# Nanobody variants against mouse Grtp1

Target, mouse growth hormone-regulated TBC protein 1 (Grtp1): MDPAERAQAARARVPRIDPYGFERPEDFDYAAYEEFFSTYLVILTKRAIKWSKLLKGNGGVRKSVTVKRYVRKGIPLEHRARVWMAVSGAQARMDQSPGYYHRLLEGESSSSLDEAIRTDLNRTFPDNVMFRKTADPCLQKTLYNVLLAYGLHNPDVGYCQCCAQKPGSSAGLRSSLTGMNFIAGYLILITKNEEESFWLLDALVGRILPDYYSPAMLGLKTDQEVLAELVRMKLPAVAALMDGHGVLWTLLVSRWFICLFVDILPVETVLRIWDCLFNEGSKIIFRVALTLIKQHQEFILEASSIPDICDKFKQITKGDFVTECHAFMQKIFSEPGSLSMTTITRLRKSCRAALQAQS

Starting nanobody (VHH): EVQLLESGGGLVQPGGSLRLSCAASGFTFSEYTMSWVRQAPGKGPEWVSSLHLNGSYTDYADSVKGRFTISRDNSKNTLYLQMNSLRAEDTAVYYCARLIMTGRKPTFDYRGQGTLVTVSS

Co-folded model of the target and the binder:
Amino acid sequence: MDPAERAQAARARVPRIDPYGFERPEDFDYAAYEEFFSTYLVILTKRAIKWSKLLKGNGGVRKSVTVKRYVRKGIPLEHRARVWMAVSGAQARMDQSPGYYHRLLEGESSSSLDEAIRTDLNRTFPDNVMFRKTADPCLQKTLYNVLLAYGLHNPDVGYCQCCAQKPGSSAGLRSSLTGMNFIAGYLILITKNEEESFWLLDALVGRILPDYYSPAMLGLKTDQEVLAELVRMKLPAVAALMDGHGVLWTLLVSRWFICLFVDILPVETVLRIWDCLFNEGSKIIFRVALTLIKQHQEFILEASSIPDICDKFKQITKGDFVTECHAFMQKIFSEPGSLSMTTITRLRKSCRAALQAQS
Amino acid sequence: EVQLLESGGGLVQPGGSLRLSCAASGFTFSEYTMSWVRQAPGKGPEWVSSLHLNGSYTDYADSVKGRFTISRDNSKNTLYLQMNSLRAEDTAVYYCARLIMTGRKPTFDYRGQGTLVTVSS
């Protein structure tokens, strides 16, 4: 069968709306997706069976070596919300805080917080049928409530709209809500529960990624420098290329960190990354980043200019390497080698000190 | 109309071998990932194995790995299960199924009556 006939046949079999409500773009490669998914369906079948047996016990999901192994192999979509809530600690926080989320929604917001959220609502997932104003129910209201509650819960984050920061400077992105709206939107799509989405957002913003979304974004800036140091340690040829051109890492990777790969990597891959992120913490972000860079090292090293380096860093987030999410996730635990939270904490301390000395 | 016809079951002694077949019709067989599912007396269905539509990827339940081999011949619209080193606990009715997505999870779409495998000394 020639490629045009295969593409037409795949378009007829693969739904235009994906399982998460996203419309596929006009140039979507239906044949490549069908080939990926037909394999992934076999993988999902075994995962569903294994998780069903694990969850049969009367105990809840608790962190363990067994759960970590299962999470790394993928959480079935029907169990994802339950497992995320358990392994992140969000379930415990919610159980200890009866009525708190609803009391936050009864609080008064400032006009600046309200306007900032509403501006971002219209930009969040216009290609998702559940986020359109014509949807019933429409998830824009749910997203508004979760973001409002979180801004009131953590006022330092709620004021990020006041920091007009540009990508490509050491100051980072405009408004922390820009990244948080994508994160909260995914949480809502997976949990289909407003309060659970709030507590999962709190787990990410308040504990897993400290100081990413505050006005100074010191945690975000620190972790970009930590990645630079890890690249120097593990991928010295790439580091030499970056140093030779004077490239700022924030120019290349800021959206990877602040959006947790949303709208950077395919949805299936982002969810598999988040499975591990909720269980194992922020080291997962570094494993993903190092794996992307290492896999494409020869391609990156061909770059001859800063614009060429930027273009290559956009390209390495596309294609079969990231679309085939099960194989990709296996590589994030093998290709970077040893990477402990002890090492990351040490690097964070030194990188943060260096950033603060420079200001 | 989608049809799946299982055959090749029978009585076999422990340690023996048996090959099951599943003849498919009423749909484009080469476009579907296929599975074997078994049901022992008094038990619920148990997944045995799945095989990618082009044969490039397979997986097996832990209880049969290393003993069973799934295969397909797309030119004959047929799925196979080679069962070696059979044990008493392999006694079951074996069903062939299309592996499909129903809503947000994988689902076995079986249409045949299955084929009985009895492992007994």
């Amino acid at each position: 069968m020639d490629p045009a006939e295969r593409a037409q046949a795949a378009r007829a079999r693969v739904p235009r709306i994906d399982p998460y409500g996203f419309e596929r773009p006009e140039d979507f490669d239906y044949a490549a997706y069908e080939e990926f998914f037909s394999t992934y369906l076999v993988i999902l079948t075994k995962r569903a069976i294994k998780w069903s047996k694990l969850l049969k016990g009367n105990g809840g999901v608790r962190k363990s070596v067994t759960v970590k192994r299962y999470v790394r192999k993928g959480i079935p979509l029907e169990h994802r919300a339950r497992v995320w809530m358990a392994v992140s600690g969000a379930q415990a926080r919610m159980d200890q805080s009866p009525g708190y989320y609803h009391r936050l929604l009864e609080g008064e917001s400032s006009s600046s917080l309200d306007e900032a959220i509403r501006t971002d609502l219209n930009r969040t997932f216009p290609d998702n049928v559940m986020f359109r104003k014509t949807a019933d129910p429409c998830l824009q209201k749910t997203l508004y409530n979760v973001l409002l509650a979180y801004g009131l819960h953590n006022p330092d984050v709620g004021y990020c709209q006041c920091c007009a920061q540009k990508p490509g400077s050491s100051a980072g992105l405009r408004s922390s809500l820009t990244g948080m709206n994508f994160i909260a939107g995914y949480l809502i799509l997976i949990t289909k529960n407003e309060e659970e989405s709030f507590w999962l957002l709190d787990a990410l913003v308040g504990r897993i990624l400290p100081d990413y979304y505050s006005p100074a974004m010191l945690g975000l800036k620190t972790d970009q420098e930590v990645l630079a140091e890890l690249v120097r340690m593990k991928l010295p040829a790439v580091a030499a290329l970056m140093d030779g051109h004077g490239v700022l890492w924030t120019l290349l990777v800021s959206r990877w960190f602040i959006c947790l790969f949303v709208d950077i990597l395919p949805v299936e891959t982002v969810l598999r990354i988040w499975d591990c992120l909720f269980n194992e913490g922020s080291k997962i972000i570094f494993r993903v980043a190092l794996t992307l860079i290492k896999q494409h090292q020869e391609f990156i090293l061909e770059a001859s200019s800063i614009p060429d380096i930027c273009d290559k860093f956009k390209q390495i987030t596309k294609g079969d390497f990231v679309t085939e999410c099960h194989a990709f996730m296996q590589k994030i635990f093998s290709e970077p080698g040893s990477l402990s939270m002890t090492t990351i904490t040490r690097l964070r301390k030194s990188c943060r000190a260096a950033l603060q000395a420079q200001s | 109309e989608v049809q799946l016809l299982e055959s090749g079951g029978g009585l076999v002694q422990p340690g023996g071998s048996l090959r099951l077949s599943c003849a498919a019709s009423g749909f484009t067989f080469s476009e579907y990932t296929m599975s074997w599912v078994r049901q022992a007396p008094g038990k619920g269905p148990e997944w045995v194995s799945s095989l990618h539509l082009n044969g490039s990827y397979t997986d097996y339940a832990d209880s049969v790995k290393g003993r069973f081999t799934i295969s397909r011949d797309n030119s004959k619209n047929t799925l196979y299960l080679q069962m070696n080193s059979l044990r008493a606990e392999d006694t079951a009715v074996y069903y062939c199924a299309r592996l499909i997505m129903t809503g947000r999870k994988p689902t076995f779409d079986y249409r045949g009556q299955g084929t009985l495998v009895t492992v007994s000394s």

The site centred on a target helix bearing polar S38, T39 and T45, hydrophobic F37, L41, V42 and L44, and basic K46 and K50. The binder met it with CDR2, CDR3 and framework residues, while CDR1 reached target R13. Numbering is sequential along each chain, not an antibody scheme.

All structures and binding outcomes were computed, not measured. Each mutant was made from and compared with the current lead, initially the starting nanobody.

## 1. F108Y

F108Y was predicted to fall far behind the current lead. In CDR3, F108 had rested against target T45, but tyrosine left no reliably modelled complex. The added hydroxyl may have been hard to accommodate.

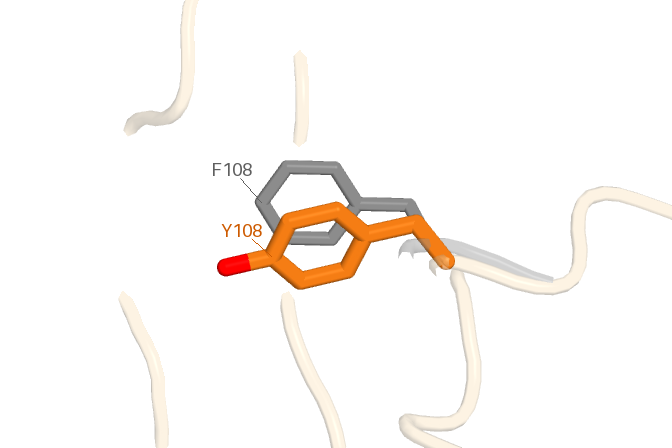
F108Y, with the old binder overlaid on the new pose and no target residue near enough to draw (close-ups show old side chains gray, new ones orange and target residues blue). Throughout, dashed lines are the polar contacts of just the one model drawn; only those that persist from model to model count as bonds in the text.

## 2. R104L

R104L was computed to be neutral for binding and was not kept. This CDR3 leucine retained target L77, reached P19 and removed a positive charge near K192. Losses elsewhere may have offset this: binder E31 and K105 stopped packing against target R13 and E78, respectively.

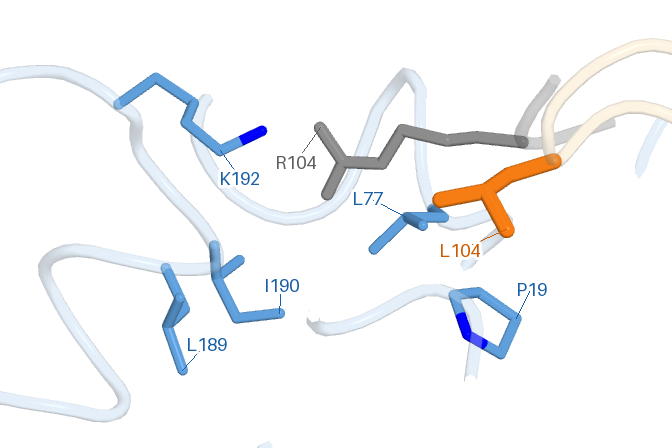
R104L with target P19, L77, L189, I190 and K192.

## 3. L51I

With L51I, predicted affinity increased, making this the current lead. The CDR2 leucine had no consistent target contact, and isoleucine only grazed target V42. Binder R104 gained a hydrogen bond to the target L189 backbone while binder L99 left V42, suggesting an indirect effect through loop positioning.

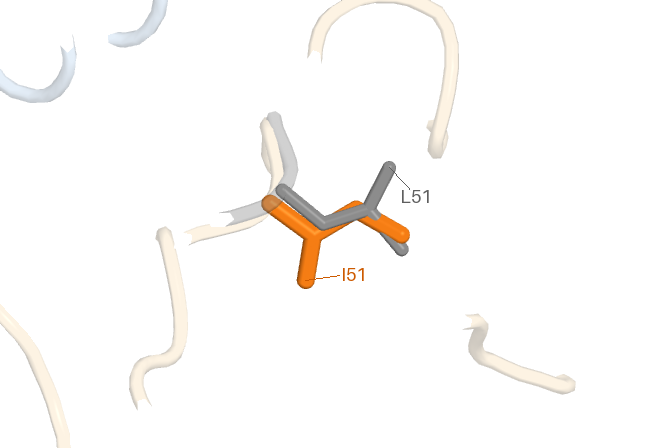
L51I, with no target residue near enough to draw.

## 4. T33Y

If tested, T33Y would be expected to trail the current lead badly. In CDR1, T33 had hydrogen-bonded to the backbone of target S38. The mutant could not be placed with confidence, perhaps because a ring did not fit so near the helix.

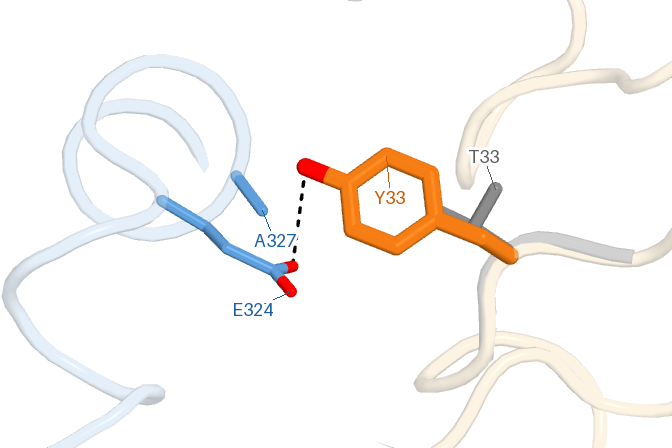
T33Y with target E324 and A327, the old binder overlaid on the new pose.

## 5. K105Y

The computed effect of K105Y on binding was strongly negative. The CDR3 lysine had lain against target E78, and tyrosine gave no dependable binding geometry. Lysine complements an acidic neighbour, but that contact alone did not explain so large a drop.

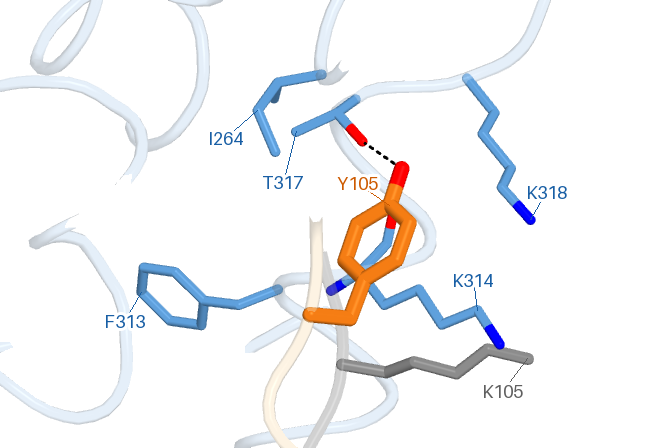
K105Y with target I264, F313, K314, T317 and K318, the old binder overlaid on the new pose.

## 6. T33A

T33A raised predicted affinity slightly and was carried forward. Alanine gave up the hydrogen bond to target S38 and only brushed S38 and V42, while binder L99 regained target V42. Small size apparently mattered more here than the bond.

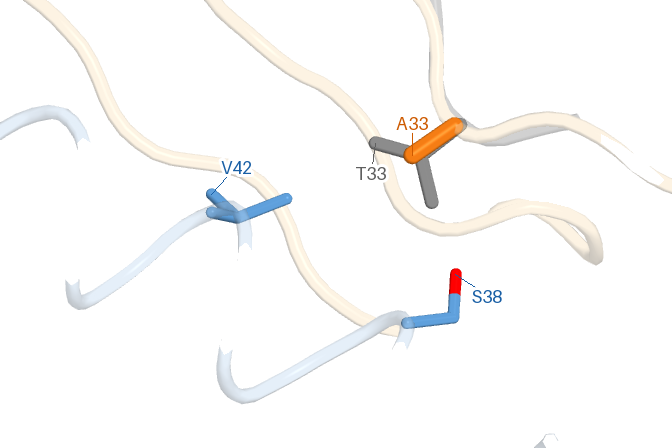
T33A with target S38 and V42.

## 7. D59W

D59W was predicted to come out behind the current lead. This CDR2 tryptophan spread over target T45, K46 and I49 but forfeited aspartate's salt bridge to K46. Binder W47 lost target T45 and K46, and binder S50 lost V42. New hydrogen bonds from binder Y57 and R104 apparently did not compensate.

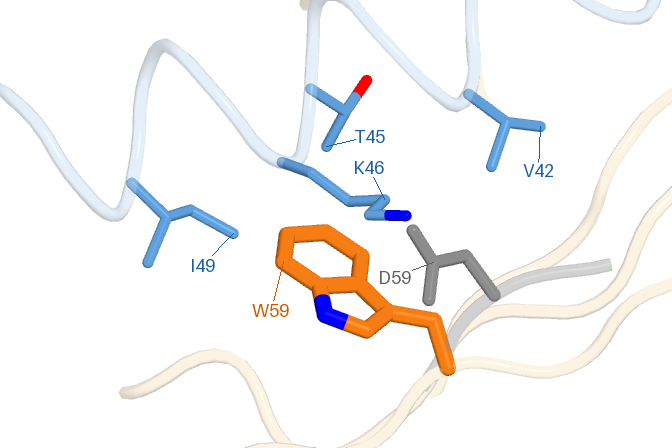
D59W with target V42, T45, K46 and I49.

## 8. S50L

Computed against the current lead, S50L was probably negative for binding. Both side chains at this CDR2 position met target V42. With leucine, binder H52 also reached V42, but binder W47 lost target T45 and K46, suggesting that the extra bulk shifted neighbouring packing.

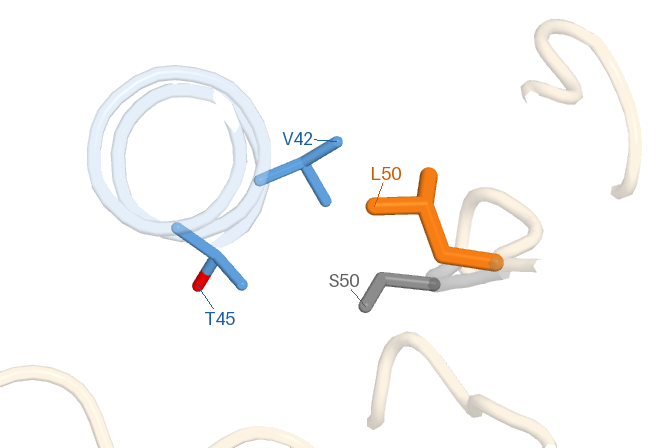
S50L with target V42 and T45.

## 9. S50A

As a result of S50A, modelled affinity increased, and this mutant became the current lead. Alanine touched target V42 just as serine had, so the contacts gave no explanation. Removing a hydroxyl beside a hydrophobic valine plausibly made burial cheaper.

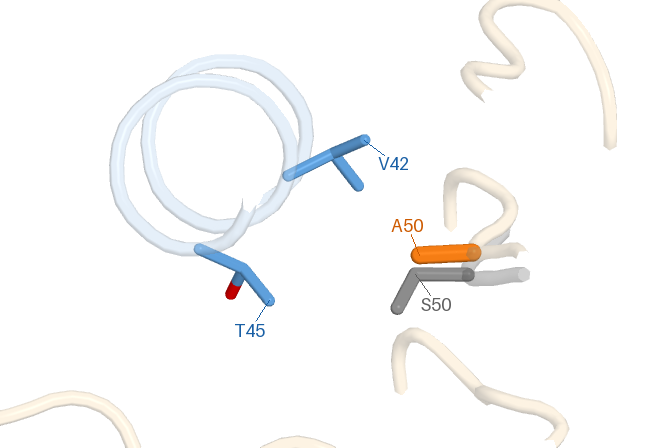
S50A with target V42 and T45.

## 10. H52N/Y57I/L99Q

The prediction put H52N/Y57I/L99Q behind the current lead. In CDR2, N52 kept target S38 and replaced packing against T39 with a hydrogen bond, while I57 lost tyrosine's contact with target I43. In CDR3, Q99 left target V42 and hydrogen-bonded to T45, which binder F108 no longer contacted. Reduced hydrophobic packing may have outweighed the new bonds, though no substitution was isolated.

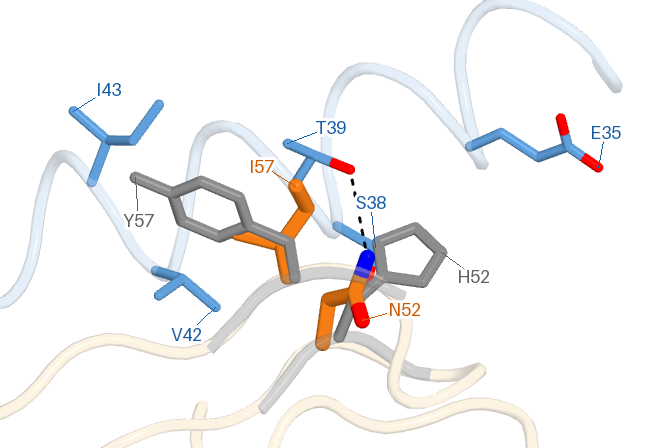
H52N/Y57I with target E35, S38, T39, V42 and I43.

## 11. L99I/M101Y/K105Y

The computed outcome of L99I/M101Y/K105Y was roughly flat, and the current lead stayed. Within CDR3, I99 kept target L41 but lost V42 and T45, while Y101 covered target F37 and L41 as methionine had. Y105 lay against target E78 like the lysine before it, so the earlier K105Y penalty seemed to depend on the surrounding sequence.

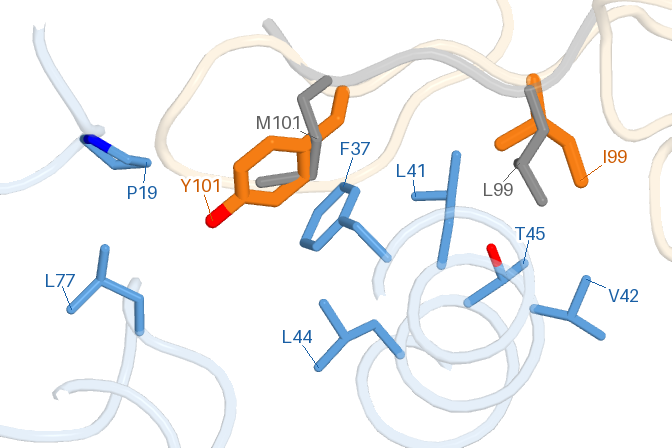
L99I/M101Y with target P19, F37, L41, V42, L44, T45 and L77.

## 12. D59W

D59W, now alongside binder A50, sharply decreased predicted affinity. It again removed the charge paired with target K46, and this time no trustworthy complex emerged. Both results suggested a preference for a compact acidic side chain.

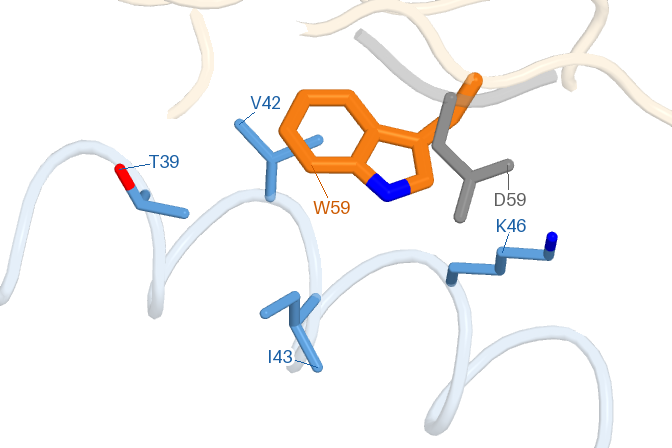
D59W with target T39, V42, I43 and K46.

## 13. I51Y

If tested, I51Y would be expected to finish far behind the current lead. Isoleucine had only skimmed target V42, yet tyrosine left the binder's placement uncertain. This position usually faces into the nanobody fold, where a ring might distort CDR2.

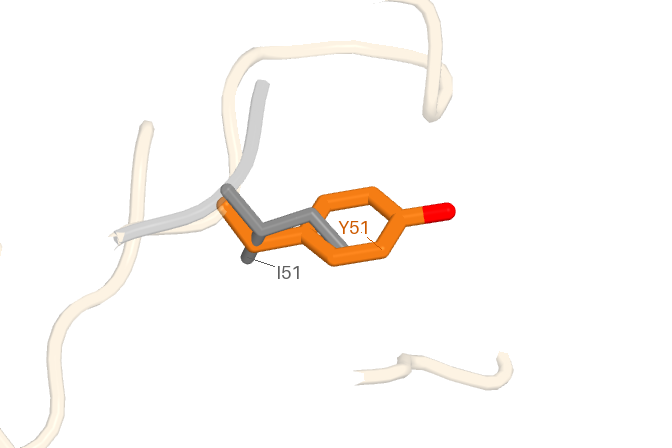
I51Y, with the old binder overlaid on the new pose and no target residue near enough to draw.

## 14. H52N/I100V/M101F

H52N/I100V/M101F was computed to be positive for binding and became the current lead. N52 again hydrogen-bonded to target T39, and V100, like isoleucine, scarcely met target L41. F101 added target P19 and L44 to methionine's F37 and L41, although binder L99 lost target V42 and T45. The ring plausibly suited this hydrophobic patch, but the gain could not be assigned to any one substitution.

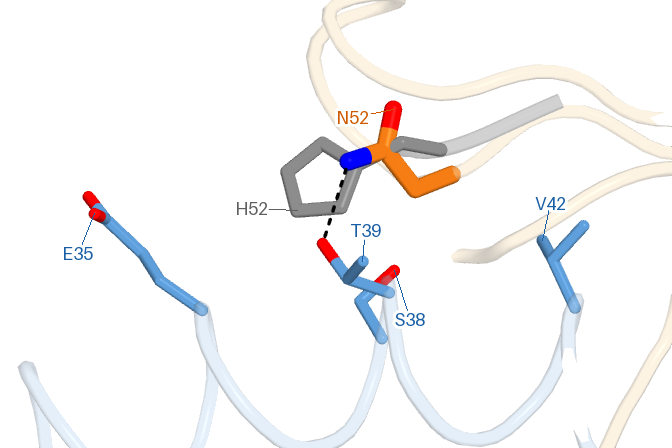
H52N with target E35, S38, T39 and V42.

## 15. K105H

With K105H, predicted affinity held, and the current lead was retained. Histidine made only marginal contact with target E78, where lysine had packed, and binder P106 lost target L41. Close packing against E78 thus seemed dispensable here.

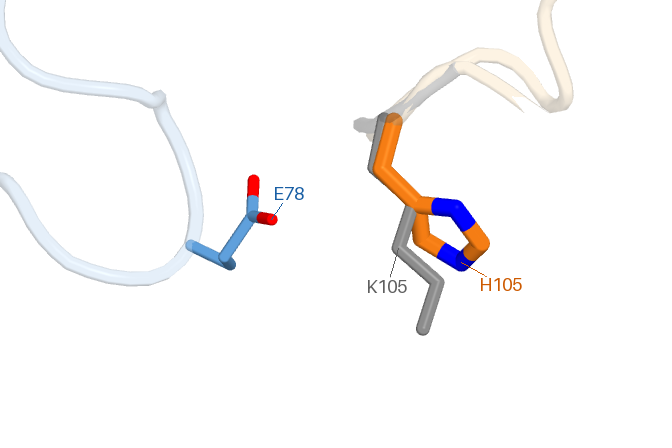
K105H with target E78.

## 16. P106Y

P106Y was predicted to come out level with the current lead and was not adopted. This CDR3 tyrosine kept target L41 and L44 and exchanged T45 for P76. Binder L99 and F108 regained helix contacts while binder W47 and F101 lost some, suggesting an even trade.

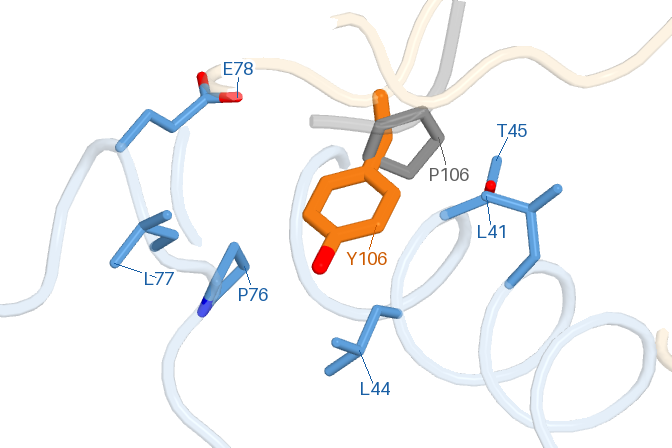
P106Y with target L41, L44, T45, P76, L77 and E78.

## Final design

Mutant 14 was best overall, carrying T33A/S50A/L51I/H52N/I100V/M101F. It had a confidently modelled interface and was predicted to bind far better than the starting nanobody.

Final sequence: EVQLLESGGGLVQPGGSLRLSCAASGFTFSEYAMSWVRQAPGKGPEWVSAINLNGSYTDYADSVKGRFTISRDNSKNTLYLQMNSLRAEDTAVYYCARLVFTGRKPTFDYRGQGTLVTVSS

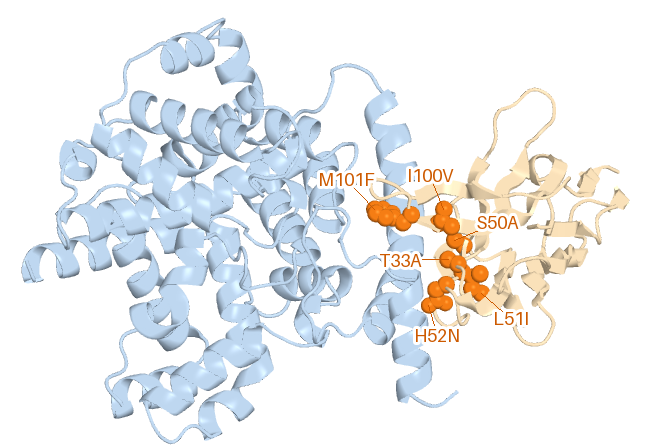
The whole final complex, target pale blue and binder pale orange, with side chains that differ from the start as orange spheres.

## What the predictions favored

The predictions favored small binder residues beside target S38 and V42, namely alanine at 33 and 50, with isoleucine at neighbouring 51. Larger binder side chains covered the helix: W47 on target T45, K46 and I49, Y57 on T39, V42 and I43, and L99 on L41. Aromatic F101 on the target's F37/L41/L44 patch and polar N52 at target T39 were favored as a set with V100. Acidic binder residues paired with the basic flanks: E31 with target R13, D59 with K46, and D62 with K46 and K50.

Binder positions 104 to 106 tolerated some changes without gain, though K105Y alone was strongly disfavored. The predictions also argued against tyrosine at 33, 51 or 108, tryptophan at 59, the H52N/Y57I/L99Q combination and, probably, leucine at 50.